# A minibinder against a Gp49-like protein

The target is a Gp49-like protein of the PF05973 family, from Candidatus Woesebacteria.

Target sequence: MGDFEISRAWPNQNLVTQLTNKPMPPINNHYMKWKVIAYESARKEKLVKDFIKSLENETRSKVGRLISLLQIHGNLLRMPYSKKITKDIFELRIRGVDEIRIFYAFGKGKVIYLLHGFKKKSQKTSIREIIIAEKRLKEALDKV

Starting binder, 80 residues: GLTLEQKIRLARILLARYARYYAMLEKAIEKYKRDGSEEIARLIETLYIKIGDLEIAILKLLKEIERDQERERRERGEDR

Predicted complex (target, then binder):
């Protein structure tokens, strides 16, 4: 899933070649925006949205911009904003006064599940946070 | 609306701008890997947004150009 091609040809490649007469950098999948779905518990708890809402205004604004960037670029988003954590789990990285991480995964049909948000504590990537995200991904995929 | 020639001229402009921003993004990412400054991170964020907006505009415009070219080919065929 997270192995989308980094370099993608323009869907109108013949026309682009005619217009520019030179190679063009790759296209993002942007024209077909990714659908972003934030995890909700079985009890309708909006755990990811509530986490984001709890952040200070500046940090929350930054998170919103990075989620928009993720929605636009999808699987093409790279460091410094995204890192692959497991086979299926990716980490959106929001830097600042607080170091925010949002675990996400790709679903069928250009869908992105936002699974788990947390403040990164110094020194250690917490395996607990990964386990939470893996559980939530399984729940989201089982509903399909 | 724009004529076919105007659309073609605009598409060339936007494609050139896309290439410039993409080159700037690649350079900014390489620089960020080395020093990770907040200023460079904000530049990268801005460039991603600008590139995305250009992509949307270019793809829509290319589709319009293809439609207009197909229509003109049919009209030229009828004139023969």

All structures and binding outcomes described here come from computer prediction, not measurement.

## The contacts at Trp10, Tyr81 and His30

Trial 1 makes L15N/A41F. Binder Leu15, in the first helix, rests against target Trp10, Leu19, Thr20 and Met24, while the backbone of Ala41, in the second, hydrogen-bonds to target Tyr81. Predicted binding moves downward, and no reliable pose emerges. A polar amide probably suits that greasy patch poorly, though the bulky phenylalanine could also be responsible.

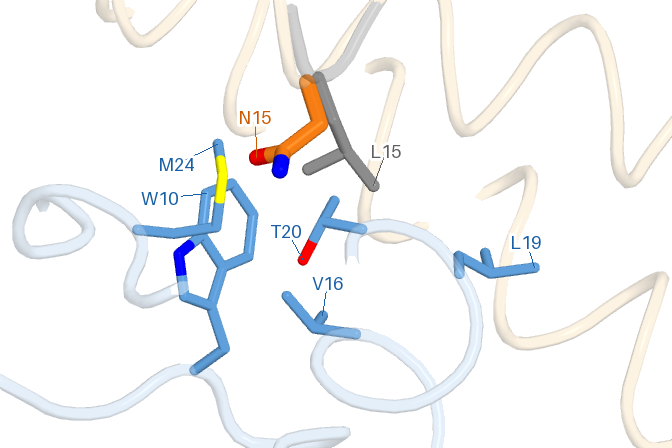
L15N overlaid on the earlier pose near target Trp10, Leu19 and Met24, with the old side chain gray, the new one orange and target residues blue. The close-ups each come from a single predicted structure, whose polar contacts are dashed; the text follows the consensus of the predictions, so the two can differ.

Trial 2 makes I56F in the second helix, where the isoleucine touches target His30. Carrying it, the binder is predicted to attach more firmly. Phe56 has the same partner, so the contacts do not explain the gain, although a flat ring may fit the histidine better. This variant becomes the working design.

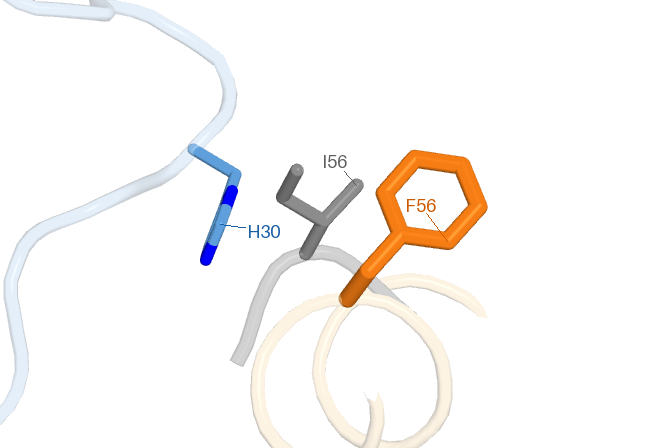
I56F beside target His30.

## The second helix near Pro11 and Tyr31

Trial 3 makes I49M/L59I/K63F. Binder Ile49 grazes target Leu69, Leu59 lies against Trp10, Pro11, Ile27 and Tyr31, and Lys63 brushes Tyr31. With these substitutions, recognition is expected to deteriorate. Met49 settles on target Leu69, Ile59 trades Pro11 for Asn29, and Phe63 reaches Ile6 and Ala9. However, binder Leu15 and Tyr18 leave Trp10, and Tyr48 leaves Leu69, losses that may outweigh the additions. The set is dropped.

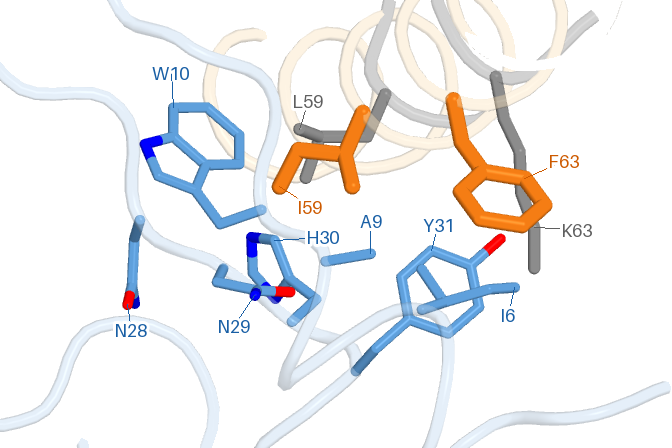
L59I and K63F near target Ile6, Ala9, Trp10 and Tyr31.

Trial 4 makes L59I alone, replacing the same leucine. In this variant, predicted recognition is poorer than in the working design. Ile59 gains target Asn29 but loses Pro11 and Tyr31, and binder Leu15 and Tyr18 again part from Trp10. In this setting, branching closer to the backbone seems to disturb the fit around the tryptophan. Leu59 stays.

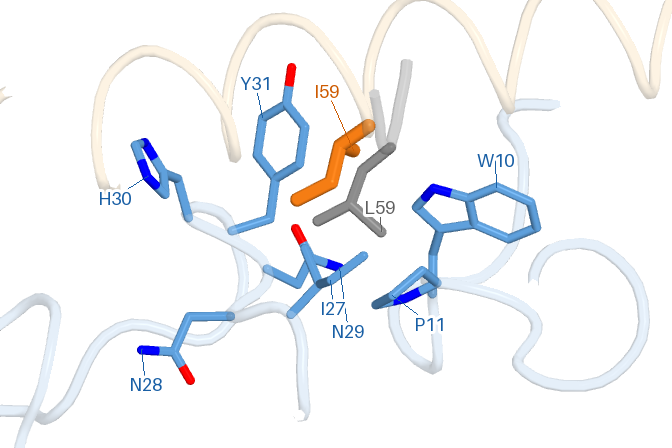
L59I among target Trp10, Pro11, Ile27 and Tyr31.

## Beside Arg65

Trial 5 makes R12F/E45L. Binder Arg12 leans on target Leu19 and hydrogen-bonds to its backbone, while Glu45 forms a salt bridge with target Arg65 and touches Tyr81. As modeled, the pair severely impairs binding and leaves no dependable pose. Neither new side chain can supply the polar bond of the old one, and either loss could matter.

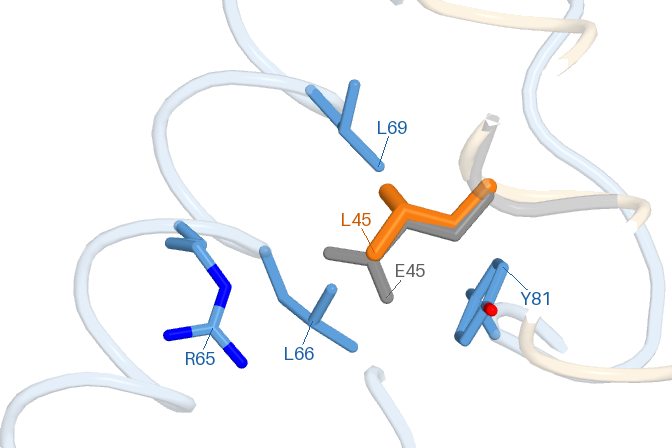
E45L overlaid on the earlier pose near target Arg65 and Tyr81.

Trial 6 makes E45Q at that same salt bridge. If you make this substitution, predicted binding falls steeply and the binder's placement becomes uncertain. Glutamine keeps nearly the shape of glutamate but lacks its charge, which suggests that the charge facing target Arg65 is what counts. Glu45 is retained.

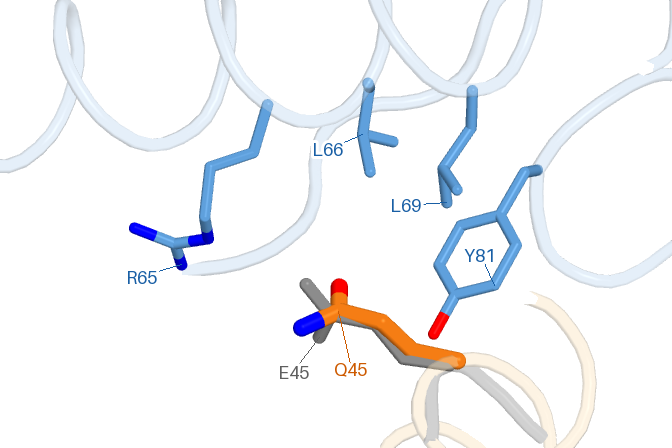
E45Q overlaid on the earlier pose near target Arg65 and Tyr81.

## The surface around Trp10

Trial 7 makes Y18M/E55D/L59R. Binder Tyr18 touches target Trp10 and Pro25 and hydrogen-bonds to the Pro26 backbone. Glu55 lies against Ile27 and hydrogen-bonds to His30, and Leu59 sits between Trp10, Pro11, Ile27 and Tyr31. Predicted binding heads sharply downward, with no trustworthy pose. Losing the ring, shortening the acid or putting a charge among nonpolar groups could each contribute.

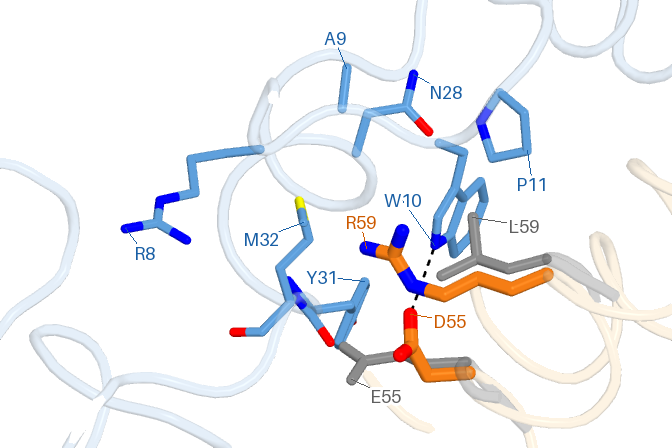
L59R and E55D near target Trp10, Pro11, Asn28 and Tyr31.

Trial 8 makes L62I, where the binder's leucine meets target Trp10, Asn12 and Leu15. Carrying it, the binder is expected to attach far less firmly, and its pose is in doubt. The two residues are isomers, so this site probably depends on shape as well as hydrophobicity.

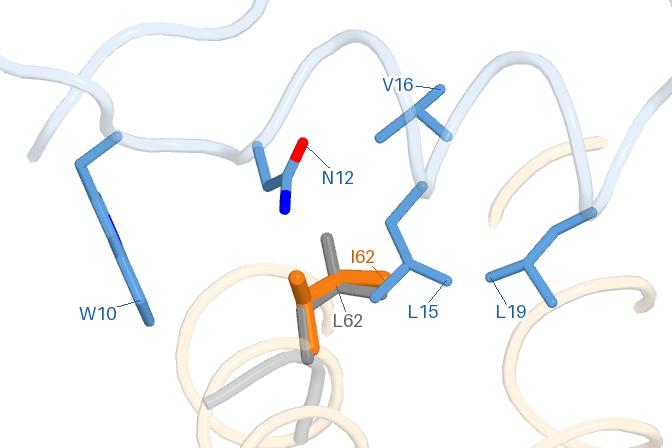
L62I near target Trp10, Asn12 and Leu15.

Trial 9 makes L15V/Y18N/L59D, replacing three binder residues that all touch target Trp10. Should these be made, predicted recognition deteriorates greatly, and the complex cannot be placed reliably. A shorter side chain, an amide and an acid plausibly strip away the tryptophan's nonpolar cover, though their effects cannot be separated. The working design still carries only I56F.

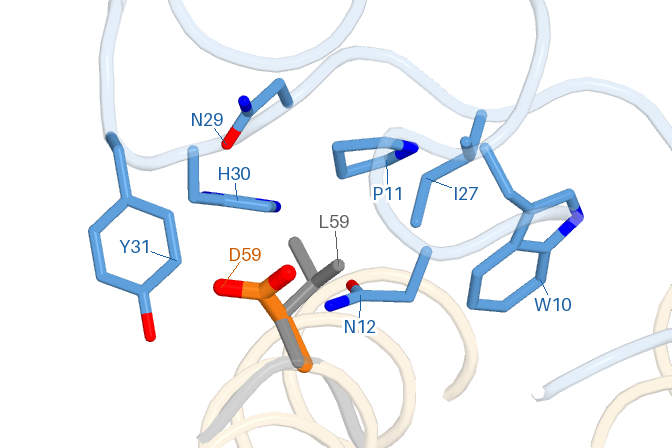
L59D overlaid on the earlier pose near target Trp10, Pro11 and Ile27.

## Around Tyr81 and Ile27

Trial 10 makes Y48N/K60A. Binder Tyr48 nestles among target Leu69, His73, Leu77 and Tyr81, with hydrogen bonds to His73 and the Arg78 backbone, whereas Lys60 only skims Tyr31. In this variant, computed recognition is much poorer than in the working design, and no credible pose forms. The tyrosine is the likelier cause, since asparagine cannot fill its space, but it is not tested alone.

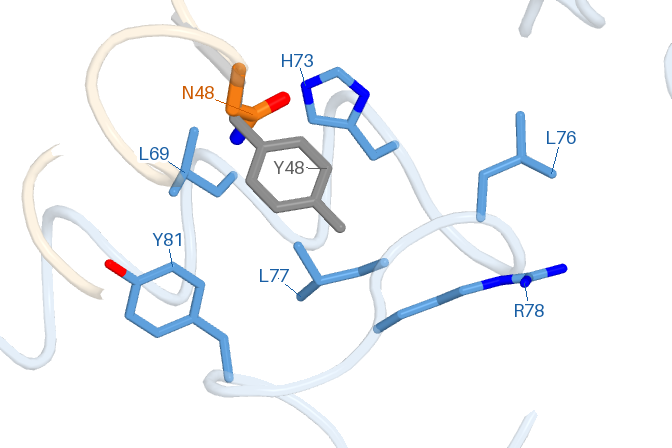
Y48N overlaid on the earlier pose near target Leu69, His73, Leu77 and Tyr81.

Trial 11 makes R12I/A19E/E55K. Binder Arg12 bonds to the backbone of target Leu19, Ala19 touches Pro25, and Glu55 contacts Ile27 and His30. The modeled combination appears to impair binding heavily, leaving the pose unresolved. It removes a hydrogen-bond donor, puts an acid against a proline and reverses a charge, any of which might hurt.

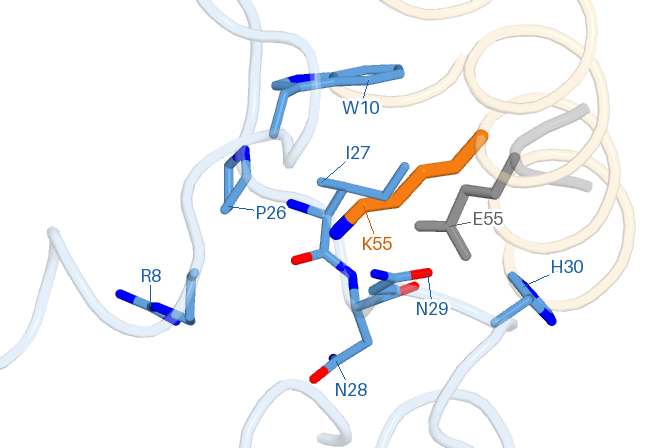
E55K overlaid on the earlier pose near target Ile27, Asn28 and His30.

Trial 12 makes A41D/I49M. Binder Ala41 bonds to target Tyr81 through its backbone, and Ile49 only just reaches Leu69. If you make the pair, predicted binding goes up. Asp41 keeps the backbone bond and adds a second hydrogen bond to Tyr81 and a salt bridge with target Lys62. The longer Met49 lies across target Leu69 and Ile72. Both plausibly help, despite a lost salt bridge between binder Glu38 and target Arg95, and both join the working design.

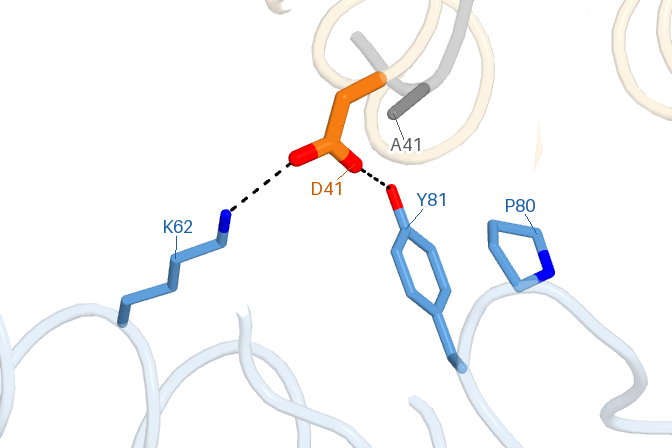
A41D beside target Lys62, Pro80 and Tyr81.

Trial 13 makes L15M/I29M/E55S. Binder Leu15 covers target Trp10, Leu19, Thr20 and Met24, Ile29 is in marginal contact with Arg78, Met79 and Pro80, and Glu55 touches Ile27 and His30. The predicted direction of binding is upward. Met15 keeps all its partners but Thr20, Met29 rests on Arg78, and Ser55 retains only Ile27. Binder Phe56 now reaches target Met32 and Ile72, and Arg12 bonds to the Gln18 backbone. The smaller serine may let the helix settle, but no substitution can be credited alone. All three are carried forward.

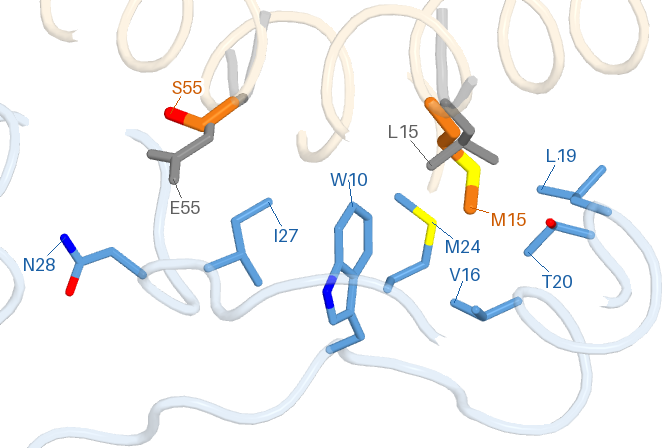
L15M and E55S near target Trp10, Leu19, Met24 and Ile27.

## The proline-rich loop and its neighbors

Trial 14 makes Y18R/A19L/E45K. Binder Tyr18 contacts target Trp10, Pro25, Pro26 and Ile27, Ala19 now touches Met24, and Glu45 pairs with Arg65. Carrying these changes, the binder is predicted to attach much less firmly, with no convincing pose. Lysine would face a like charge at Arg65, which fits the earlier results at position 45, and losing the tyrosine may add to the cost.

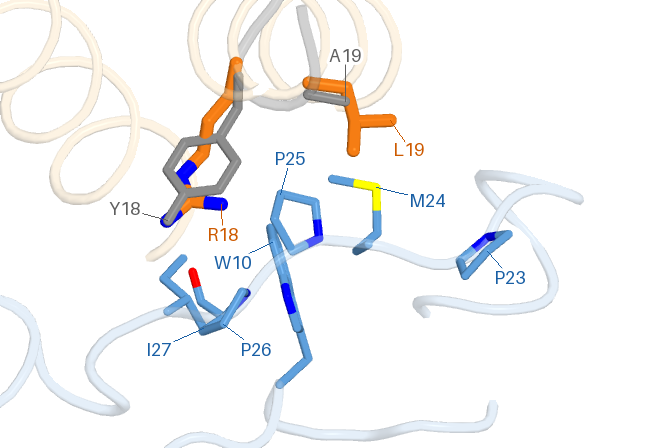
Y18R and A19L overlaid on the earlier pose near target Trp10, Met24 and Pro25.

Trial 15 makes I8F/A19L/L59I. Binder Ile8 touches target Leu19, Ala19 touches Met24, and Leu59 now lies along Pro11, Ile27, Asn29, His30 and Tyr31. With these substitutions, recognition is expected to improve. Phe8 spans target Leu15 and Leu19, binder Leu19 meets target Lys22 and Pro25, and Ile59 keeps the leucine's partners. The larger side chains on the first helix may supply the gain. Since L59I alone lowered predicted binding earlier, it may simply be tolerated in this altered setting. All three enter the working design.

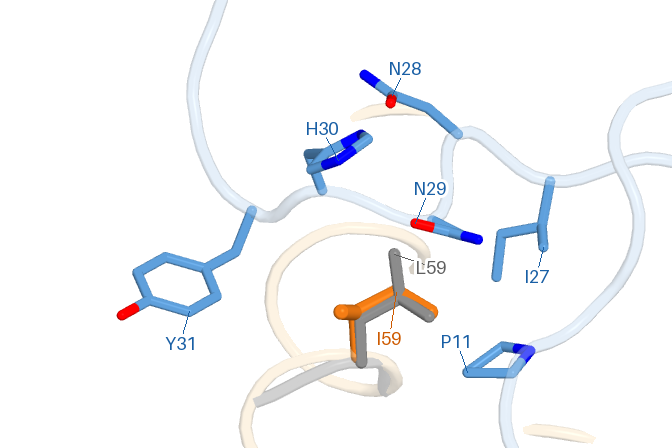
L59I among target Pro11, Ile27, Asn29, His30 and Tyr31.

Trial 16 makes Y18F/I51L/L62F. Binder Tyr18 holds target Trp10, Pro25, Ile27 and the Pro26 backbone, Ile51 rests on His73, and Leu62 touches Trp10 and Leu15. In this variant, predicted recognition is poorer than in the working design. Phe18 has no hydroxyl to bond with Pro26, Leu51 scarcely reaches His73, and Phe62 shifts toward target Leu19. Binder positions 15, 18 and 62 all lose Trp10, a likely source of the decline. The set is dropped.

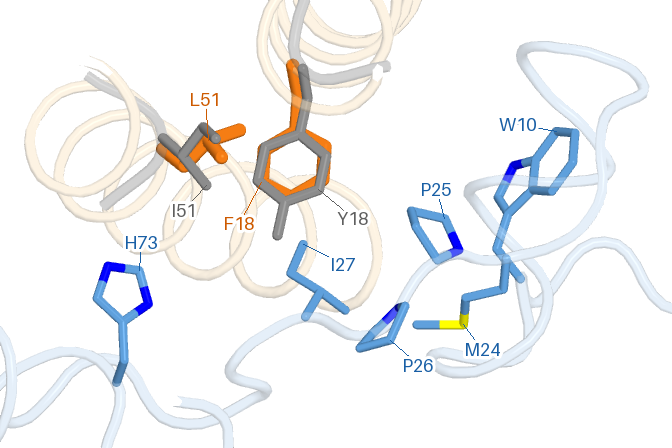
Y18F and I51L near target Trp10, Pro25, Pro26 and His73.

## What the target asks of a binder

The best design is that of trial 15, predicted to bind far better than the start. It carries I8F/L15M/A19L/I29M/A41D/I49M/E55S/I56F/L59I.

Final sequence: GLTLEQKFRLARILMARYLRYYAMLEKAMEKYKRDGSEEIDRLIETLYMKIGDLSFAIIKLLKEIERDQERERRERGEDR

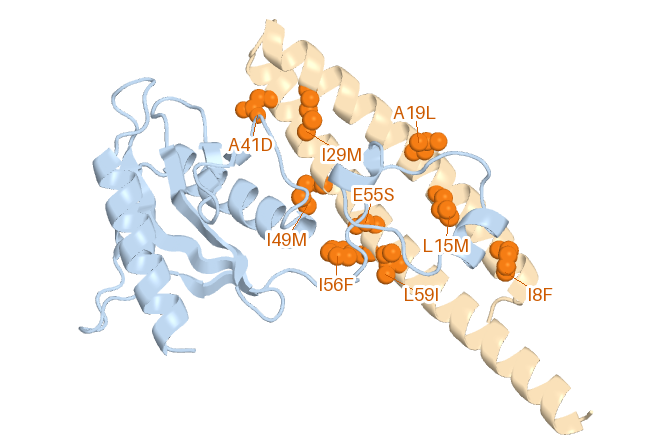
The final complex, with the target pale blue, the binder pale orange and side chains that differ from the start shown as orange spheres.

The predictions favor a close nonpolar cover over target Trp10 and the neighboring leucines and prolines. The binder supplies it with Phe8, Met15, Leu19, Leu62 and Tyr18, whose hydroxyl can also reach the Pro26 backbone. Along the target's Ile27 to Lys33 loop, they favor phenylalanine at binder position 56, with serine accommodated at 55 and either leucine or isoleucine at 59, depending on the setting.

Near target Tyr81, the favored binder presents acids to basic residues, with Glu45 facing Arg65 and Asp41 facing Lys62, while Tyr48 and Met49 cover the surface around Leu69. Glu45, Phe56 and Leu62 have the support of single substitutions, whereas most other preferences are inferred from combinations.

The predictions argue against removing or reversing the charge at binder position 45, placing polar or charged groups against Trp10, and giving up Tyr18, Tyr48 or Arg12. They also warn against assuming that leucine and isoleucine are interchangeable.